# Fitting an antibody to a Clavibacter endopeptidase

A tryptophan on a loop was the landmark of this site on the probable endopeptidase p60 from Clavibacter sp. The starting antibody Fv surrounded its ring with side chains from both variable domains. All structures and outcomes here were computed: they are plausible predictions that no experiment has checked.

Target: MAFAKKQVLARKPYVWGDEGPNTFDCSGLVYAAYRSAGLGWPNWDRLNSSLYFSYTKHVPLSQLEPGDLLFYSYKGTVNTIHHISIYAGNGMMWEANSKDKGLLFSNIYSVKGLMPYGGRV

Starting design: VH: EVQLVQSGAEVKKPGDSLKISCKGSGYTFTDYWIGWVRQKPGKGLEWMGIIRPSDSKTRYSPSSLGQVSISVDKSISTAYLQWSSLKASDTAMYYCARLMLIDDYSDSNYYYDYWGQGTLVTVSS VL: QSVLTQPPSVSAAPGQKVTISCSGSNSILGLFQVSWYQQLPETAPKLLIYEDDERASGIPDRFSGSKSGTSATLGITGLQTGDEADYYCGTPDNKPTGYVFGTGTKVTVL

Predicted structure:
């Protein structure tokens, strides 16, 4: 979480396909934040949003803890997941949103299609 | 109109070096990643790797990593596929293709919307 | 490594319908959207279908895509001699920016 907050406050840009240090996409920010905290899996490489959903333990939104992953889909299905973010607590998240909006600290309902389960590494 | 124009056919011997090209036109070249796809004689399509022209960020398939080099000269809107030492098993048709995203948000889904005409590489002893 | 498996060939007479299946290992078709590519004899592949069922620009509606669970299908109705080609499904792979093509299906018009 501290890494993601620092990038948002530095107003780092969104660039599709990036995982840092200077530019990020949604799942790239998750990778960089987890790497900076020593989290994840042995020798893992960057994942995309659908793969994070596949590889994490799913938790109900009522049981989210700061650092858990949030997923957003167009149709409620894994293959329509379009966004991922890091839960910050208190209904807020850190995200790399889009080229136009950049990296944000935002309400978890501000992006369309919040899925009913988050992901825990 | 979007076009990807590849360099001409090559006849080479094992151990030769080779660099083939793919020139994009009709769009902003640096806005789209370029992938390379191999098709060995009588076989299907095999993804080899991809490059982002803006900064040369690359990814390779496991079978291509360490076997070929993907590069770009963005000043002339051209991507390259290069071997330092060809093998007979490198005989194939090689295509470049432009990566298309489904929207501004999705990081998980994409496809290839425009393809080059192909470059036939023949490597024989 | 993910694999997309297709039948090697299908055939039918002009005017008939053919279907081409695409099945994936490791639940790949549950994770990603499928595209379909046509490769006419001695030509480069061309995009037919993307996002499971969306036709590319200029593709007639006799070409259709669908997906159910871990299997995707390309349908061709009103089969024409000009449809004789190899057809490939494709998806993103389990590595970011990676891609995988199906084993390919030759369509023969009788």
């Amino acid at each position: 979480m501290a890494f993601a907050k620092k990038q948002v406050l530095a107003r780092k840009p969104y660039v599709w396909g990036d995982e840092g240090p200077n530019t990020f996409d949604c799942s790239g920010l998750v990778y960089a934040a987890y790497r900076s905290a020593g989290l994840g899996w042995p020798n893992w490489d960057r994942l995309n949003s659908s793969l994070y959903f596949s590889y994490t333990k799913h938790v109900p939104l009522s049981q989210l803890e700061p650092g858990d992953l949030l997923f957003y889909s167009y149709k409620g299905t894994v293959n329509t997941i379009h966004h991922i973010s890091i839960y910050a607590g208190n209904g807020m998240m850190w995200e790399a949103n889009s080229k136009d909006k950049g990296l944000l600290f935002s309400n978890i309902y501000s992006v369309k299609g919040l899925m009913p389960y988050g992901g825990r590494v | 109109e979007v076009q990807l124009v590849q360099s001409g056919a090559e006849v080479k011997k094992p151990g030769d070096s080779l660099k083939i090209s793919c020139k994009g036109s009709g769009y902003t070249f640096t806005d789209y990643w370029i992938g390379w796809v191999r098709q060995k004689p009588g076989k299907g399509l095999e993804w080899m790797g991809i490059i982002r022209p803006s900064d040369s960020k690359t990814r390779y398939s496991p079978s291509s990593l360490g076997q070929v080099s993907i590069s770009v000269d963005k000043s002339i809107s051209t991507a390259y596929l290069q071997w330092s030492s060809l093998k007979a098993s490198d005989t194939a048709m090689y295509y470049c293709a432009r990566l298309m995203l489904i929207d501004d948000y999705s990081d998980s889904n994409y496809y290839y919307d425009y393809w080059g005409q192909g470059t036939l590489v023949t490597v024989s002893s | 490594q993910s694999v997309l498996t297709q039948p090697p060939s299908v055939s039918a007479a002009p005017g008939q319908k053919v279907t081409i299946s695409c099945s994936g290992s490791n639940s790949i078709l549950g994770l990603f959207q499928v595209s379909w590519y046509q490769q006419l004899p001695e030509t480069a592949p061309k995009l037919l279908i993307y996002e499971d069922d969306e036709r590319a620009s200029g593709i007639p509606d006799r070409f259709s895509g669908s997906k159910s669970g871990t299997s995707a299908t390309l349908g061709i109705t009103g089969l024409q001699t000009g449809d004789e080609a190899d057809y490939y499904c494709g998806t993103p792979d389990n590595k970011p920016t990676g891609y995988v093509f199906g084993t390919g299906t030759k369509v023969t018009v009788l």

H: and L: mark the antibody's heavy and light chains, each numbered sequentially; unprefixed residues, such as that tryptophan, W16, belong to the target. Each candidate was built on and compared with the incumbent, the best design so far.

## 1. L:F32→H

L:F32 rested against N48 and L51. Histidine was predicted to leave binding about the same and was not kept. It retained the L51 contact and hydrogen-bonded to N48, but its neighbours lost bonds to the N79 backbone, perhaps cancelling the gain.

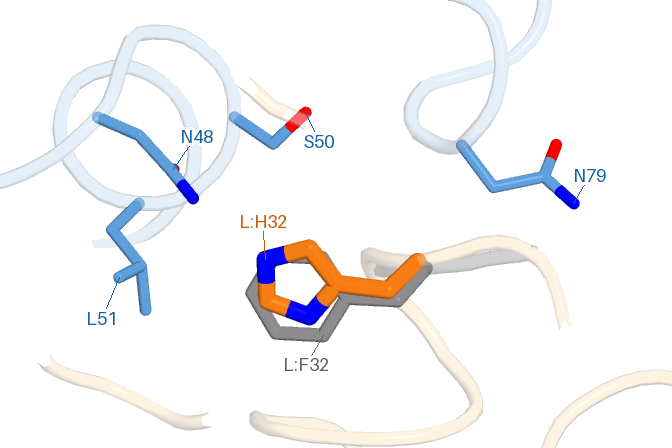
L:F32→H near N48 and L51, with the old side chain gray, the new one orange and target residues blue. In every panel, a dashed line is a polar contact in that particular model; the description keeps to bonds found in a majority of the models.

## 2. H:R52→G + H:Y110→F + L:Q33→V

H:R52 formed a salt bridge with D18 and bonded to the W16 backbone, H:Y110 lay against W16, and L:Q33 bonded to the N79 backbone. The trio was predicted to diminish binding sharply and was discarded. No reliable complex emerged. Each mutation removed polar groups, so none could be singled out.

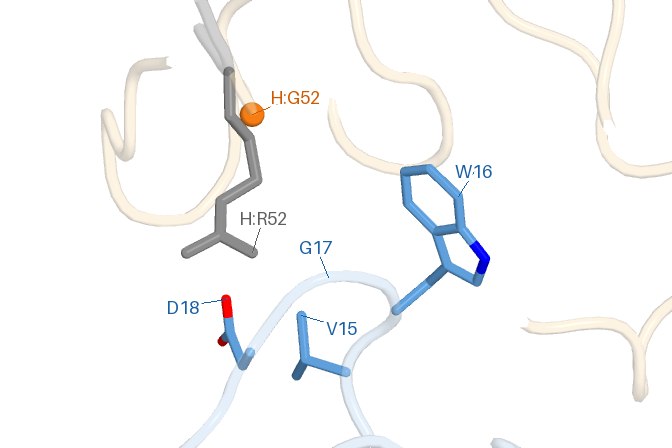
H:R52→G beside W16, G17 and D18.

## 3. H:Y105→F + H:D107→R + H:S108→N

H:Y105 touched N97 and S98, H:D107 hydrogen-bonded to S27 and S49, and H:S108 bonded to S49 and S50. Predicted binding diminished greatly, so the incumbent stayed. The new geometry was uncertain, though a long, positive arginine plausibly fitted poorly among serines that had accommodated a short carboxylate.

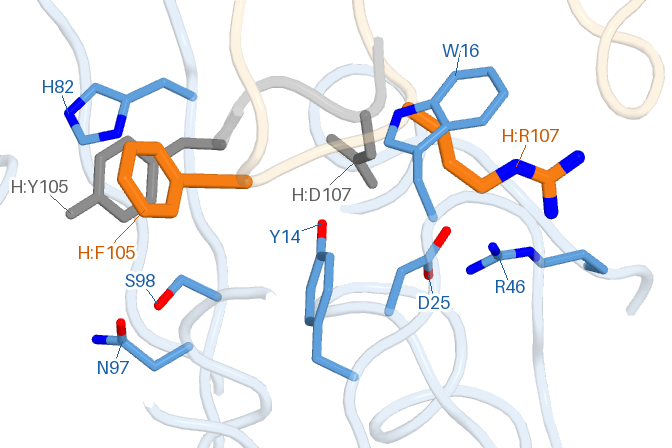
H:D107→R and H:Y105→F with D25, H82, N97 and S98.

## 4. H:L101→Y + H:Y105→F

H:L101 flanked W16, while H:Y105 met N97 and S98. This pair was dropped because it was predicted to diminish binding severely. With no dependable structure, crowding of W16 by the larger tyrosine remained only a guess.

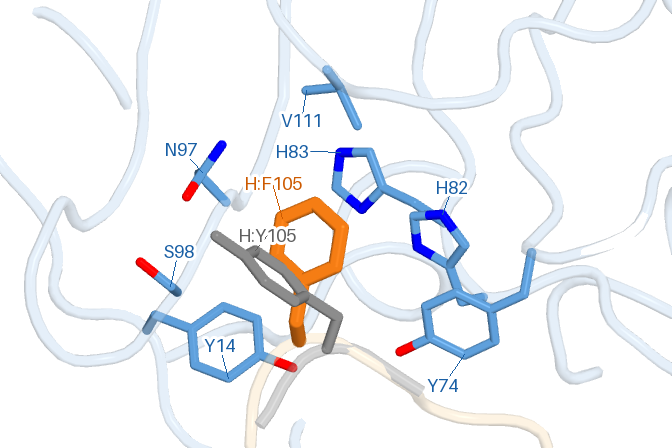
H:Y105→F near Y14, N97 and S98.

## 5. H:D104→P

H:D104, in the third heavy-chain loop, only grazed Y14. Proline was predicted to diminish binding and was set aside. Its contacts could not be established. Because proline restricts the backbone, it may have disturbed the loop in this particular sequence context.

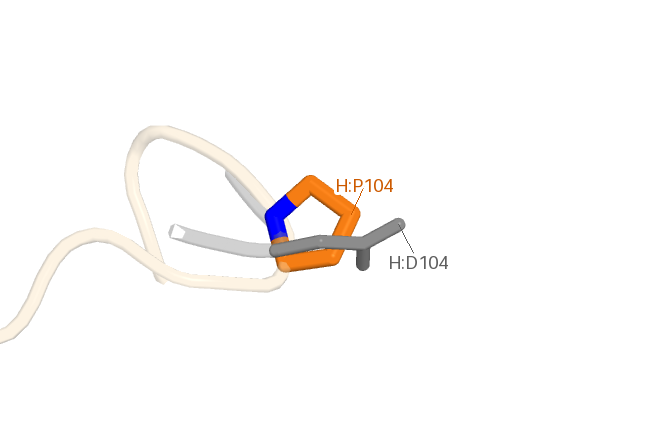
H:D104→P, with no target residue close enough to draw.

## 6. H:Y105→N

The H:Y105 ring leaned on N97 and S98. Asparagine made little difference to predicted binding, and the incumbent held. It still touched S98 but no longer N97, suggesting that the aromatic ring was dispensable.

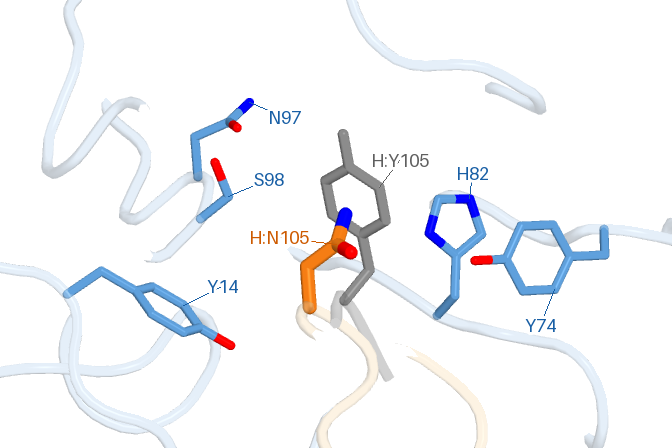
H:Y105→N beside N97 and S98.

## 7. H:L99→I + H:S106→G

H:L99 contacted W16; H:S106 touched H82 and bonded to W16 through its own backbone. Together the mutations were predicted to diminish binding, and neither was retained. The antibody could not be placed reliably. Isoleucine's different branching or glycine's flexibility might have loosened the fit around W16.

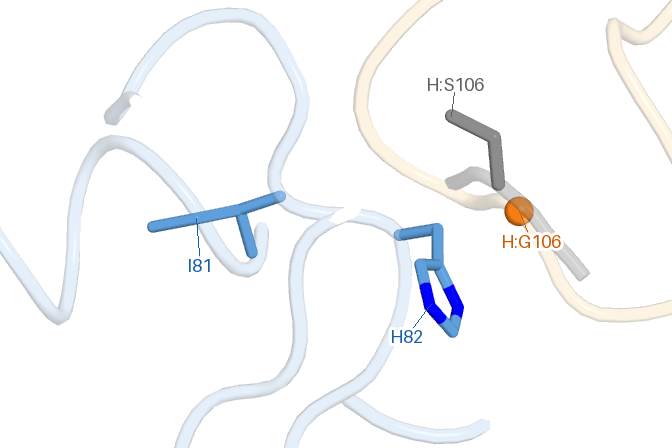
H:S106→G near I81 and H82.

## 8. H:L101→I + H:I102→L + L:P96→G

H:L101 touched W16, H:I102 had no steady partner, and L:P96 lay against R46 and L47. Modelled binding was greatly diminished, leaving the incumbent in place. No trustworthy arrangement emerged to distinguish a reshaped heavy-chain loop from a floppier light-chain one as the cause.

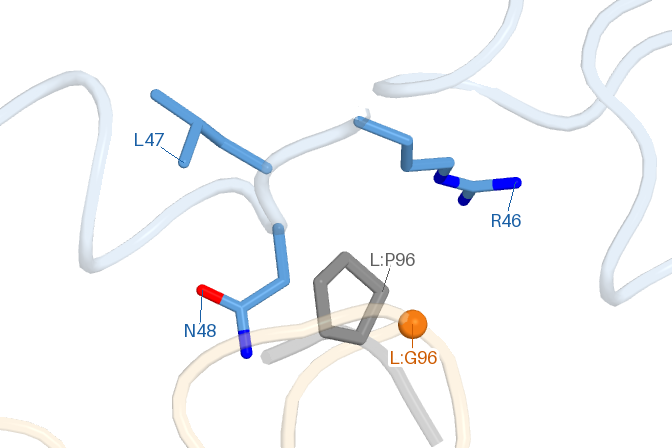
L:P96→G alongside R46, L47 and N48.

## 9. H:Y105→N + L:L31→A + L:P96→F

H:Y105 contacted N97 and S98, the L:L31 backbone bonded to S50, and L:P96 touched R46 and L47. This combination was predicted to boost binding and became the incumbent.

L:F96 spread across W16, G17, R46 and N48. The H:N105 backbone bonded to Y14, and L:A31 preserved the S50 bond. Phenylalanine's broad ring, bridging two target loops, was a likely contributor, although no candidate isolated it.

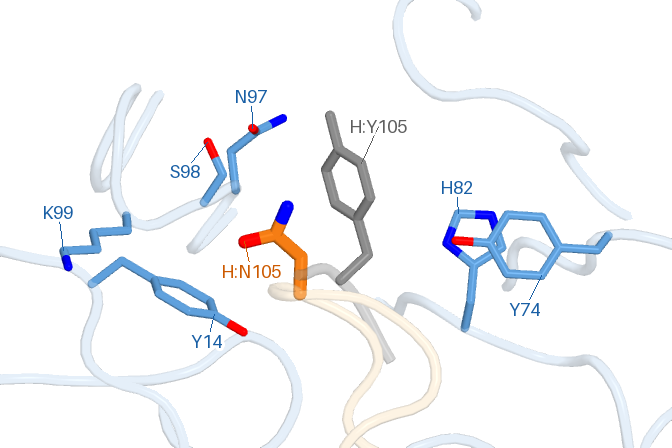
H:Y105→N with Y14, S98 and K99.

## 10. L:G30→N

L:G30 now only brushed V78 and N79. Asparagine was predicted to boost binding and was carried forward. It merely skimmed S54, V78 and N79, but L:Q33 regained its bond to the N79 backbone. The benefit may therefore have come indirectly, through the shape of the first light-chain loop.

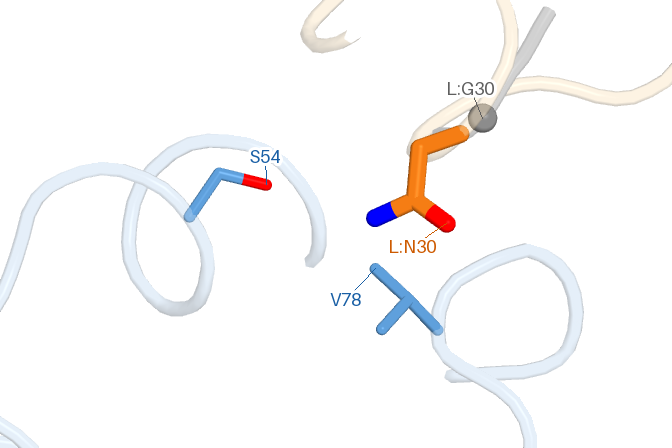
L:G30→N near S54 and V78.

## 11. H:N105→Q + L:N30→M + L:F96→D

H:N105 contacted Y14 and S98, L:N30 made glancing contacts, and L:F96 covered W16, G17, R46 and N48. Predicted binding held roughly level, so nothing was adopted.

H:Q105 added bonds to H82 and the N97 backbone, and L:M30 paired backbones with N79. L:D96 exchanged aromatic packing for a salt bridge with R46 but sat near negatively charged E19. Gains and losses apparently balanced.

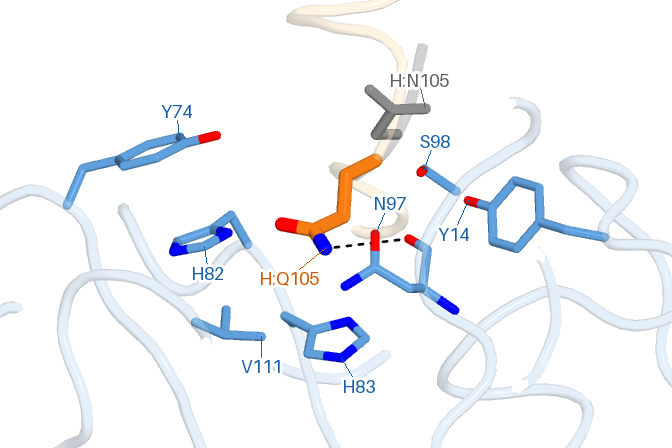
H:N105→Q among Y14, H82, H83 and N97.

## 12. H:N105→S + L:A31→L + L:F32→Y

H:N105 met Y14 and S98, L:A31 touched S50 and L51, and L:F32 rested on N48 and L51. The incumbent remained, as computed binding scarcely moved. Backbone bonds to Y14 and S50 survived, and L:Y32 bonded to N48 while losing L51. Reliance on backbone atoms probably helped the first two positions tolerate these side chains.

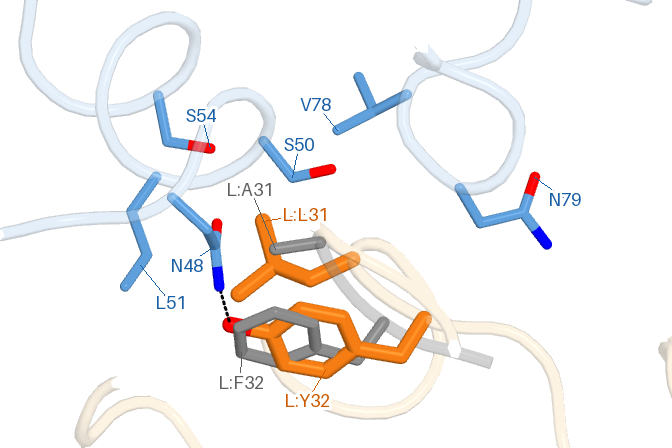
L:A31→L and L:F32→Y beside N48, S50 and L51.

## 13. H:D104→P + L:Q33→R

H:D104 lightly touched Y14 and W16, while L:Q33 lay against N79 and bonded to its backbone. The pair was predicted to boost binding, and both mutations entered the incumbent.

L:R33 kept the N79 contacts. The backbones of H:P104 and H:S106 gained bonds to Y14, and L:F96 paired backbones with R46. Proline had been unfavorable alone in candidate 5, so either the intervening mutations let its rigidity help, or arginine compensated for it.

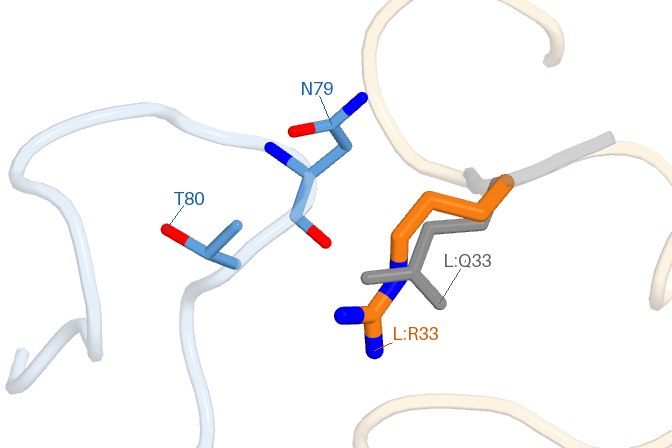
L:Q33→R next to N79 and T80.

## 14. H:D107→Q + L:A31→T

H:D107 nestled against C26, N48 and S49, with hydrogen bonds to S27, N48 and S49. L:A31 touched L51 and bonded to S50. These mutations were predicted to diminish binding steeply and were rejected.

Glutamine kept the S27 bond and paired backbones with H82, but lost the bonds to S49 and N48. Threonine lost the S50 bond, and the salt bridge from H:R59 to E19 also vanished. Disruption along N48–S50 was a plausible cause, with either mutation potentially responsible.

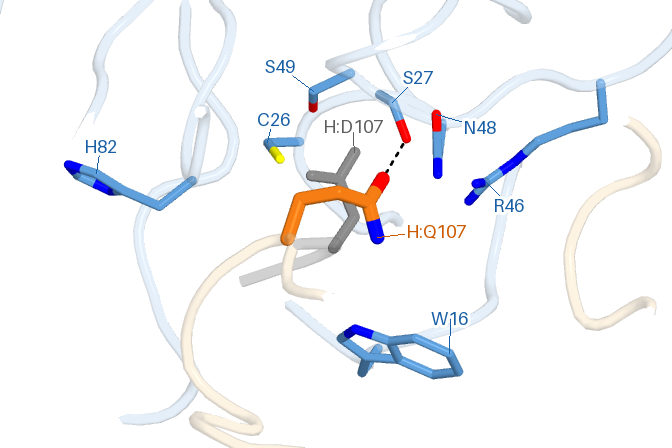
H:D107→Q among C26, S27, N48 and S49.

## 15. H:L99→A + L:F32→K + L:D52→R

H:L99 bordered W16, L:F32 covered N48 and L51, and L:D52 hardly reached N79. Expected binding diminished drastically, and the incumbent stood. The complex was too uncertain to interpret, though reduced hydrophobic packing and added positive charge near L:R33 were both possible costs.

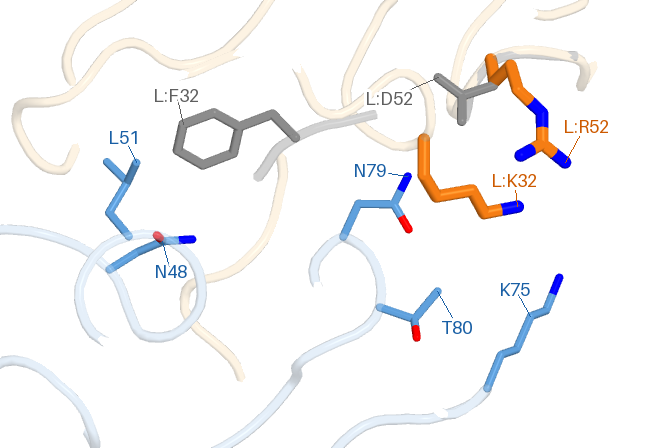
L:F32→K and L:D52→R laid onto the earlier design's pose, near N48, L51, K75 and N79.

## 16. L:A31→R

L:A31 sat against S50 and L51, its backbone bonded to S50. Arginine was predicted to diminish binding strongly and was not kept. It retained the S50 bond and L51 contact and even added a bond to S54, so the contacts did not explain the result. Since leucine had been tolerated, charge or extra length might have mattered.

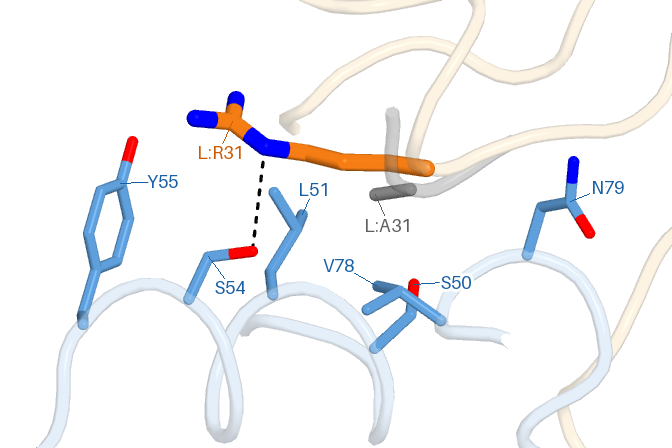
L:A31→R near S50, L51 and S54.

## What the target favored

Candidate 13 was the best overall, carrying H:D104→P + H:Y105→N + L:G30→N + L:L31→A + L:Q33→R + L:P96→F. Together these were predicted to boost binding greatly over the start, with moderate confidence in the modelled interface.

Final design: VH: EVQLVQSGAEVKKPGDSLKISCKGSGYTFTDYWIGWVRQKPGKGLEWMGIIRPSDSKTRYSPSSLGQVSISVDKSISTAYLQWSSLKASDTAMYYCARLMLIDPNSDSNYYYDYWGQGTLVTVSS VL: QSVLTQPPSVSAAPGQKVTISCSGSNSILNAFRVSWYQQLPETAPKLLIYEDDERASGIPDRFSGSKSGTSATLGITGLQTGDEADYYCGTPDNKFTGYVFGTGTKVTVL

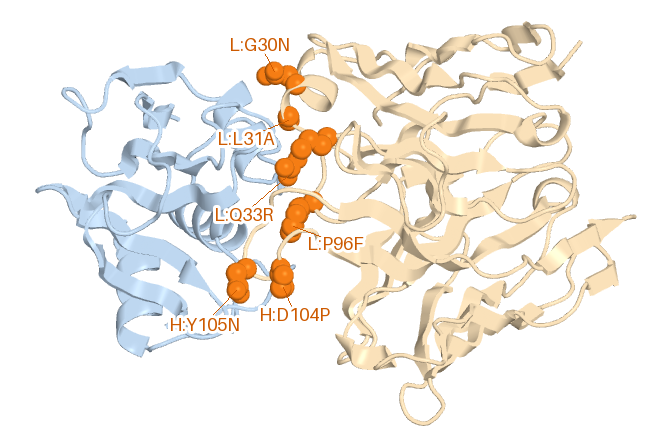
The final complex, with the target pale blue, the binder pale orange and mutated side chains as orange spheres.

The predictions favored a largely hydrophobic, aromatic enclosure for W16, built from H:W33, H:L99, H:L101, H:Y110, L:F96 and L:T97. Beside it, positive H:R52, H:K57 and H:R59 matched acidic D18 and E19. A short carboxylate at H:D107 engaged S27 and S49, while the backbone from H:P104 to H:S106 held Y14. On the light chain, the favored design had asparagine at L:30, an uncharged aliphatic residue at L:31, a ring at L:32 and a long hydrogen-bond donor at L:33 facing N79. H:105 accepted varied side chains.

The clearest thing to avoid was arginine at L:31. Replacing H:R52, H:D107 or the leucines around W16 also accompanied weaker predicted binding, though always alongside other mutations. Proline at H:104 was favored only in combination, so its value could not be judged apart from the surrounding sequence.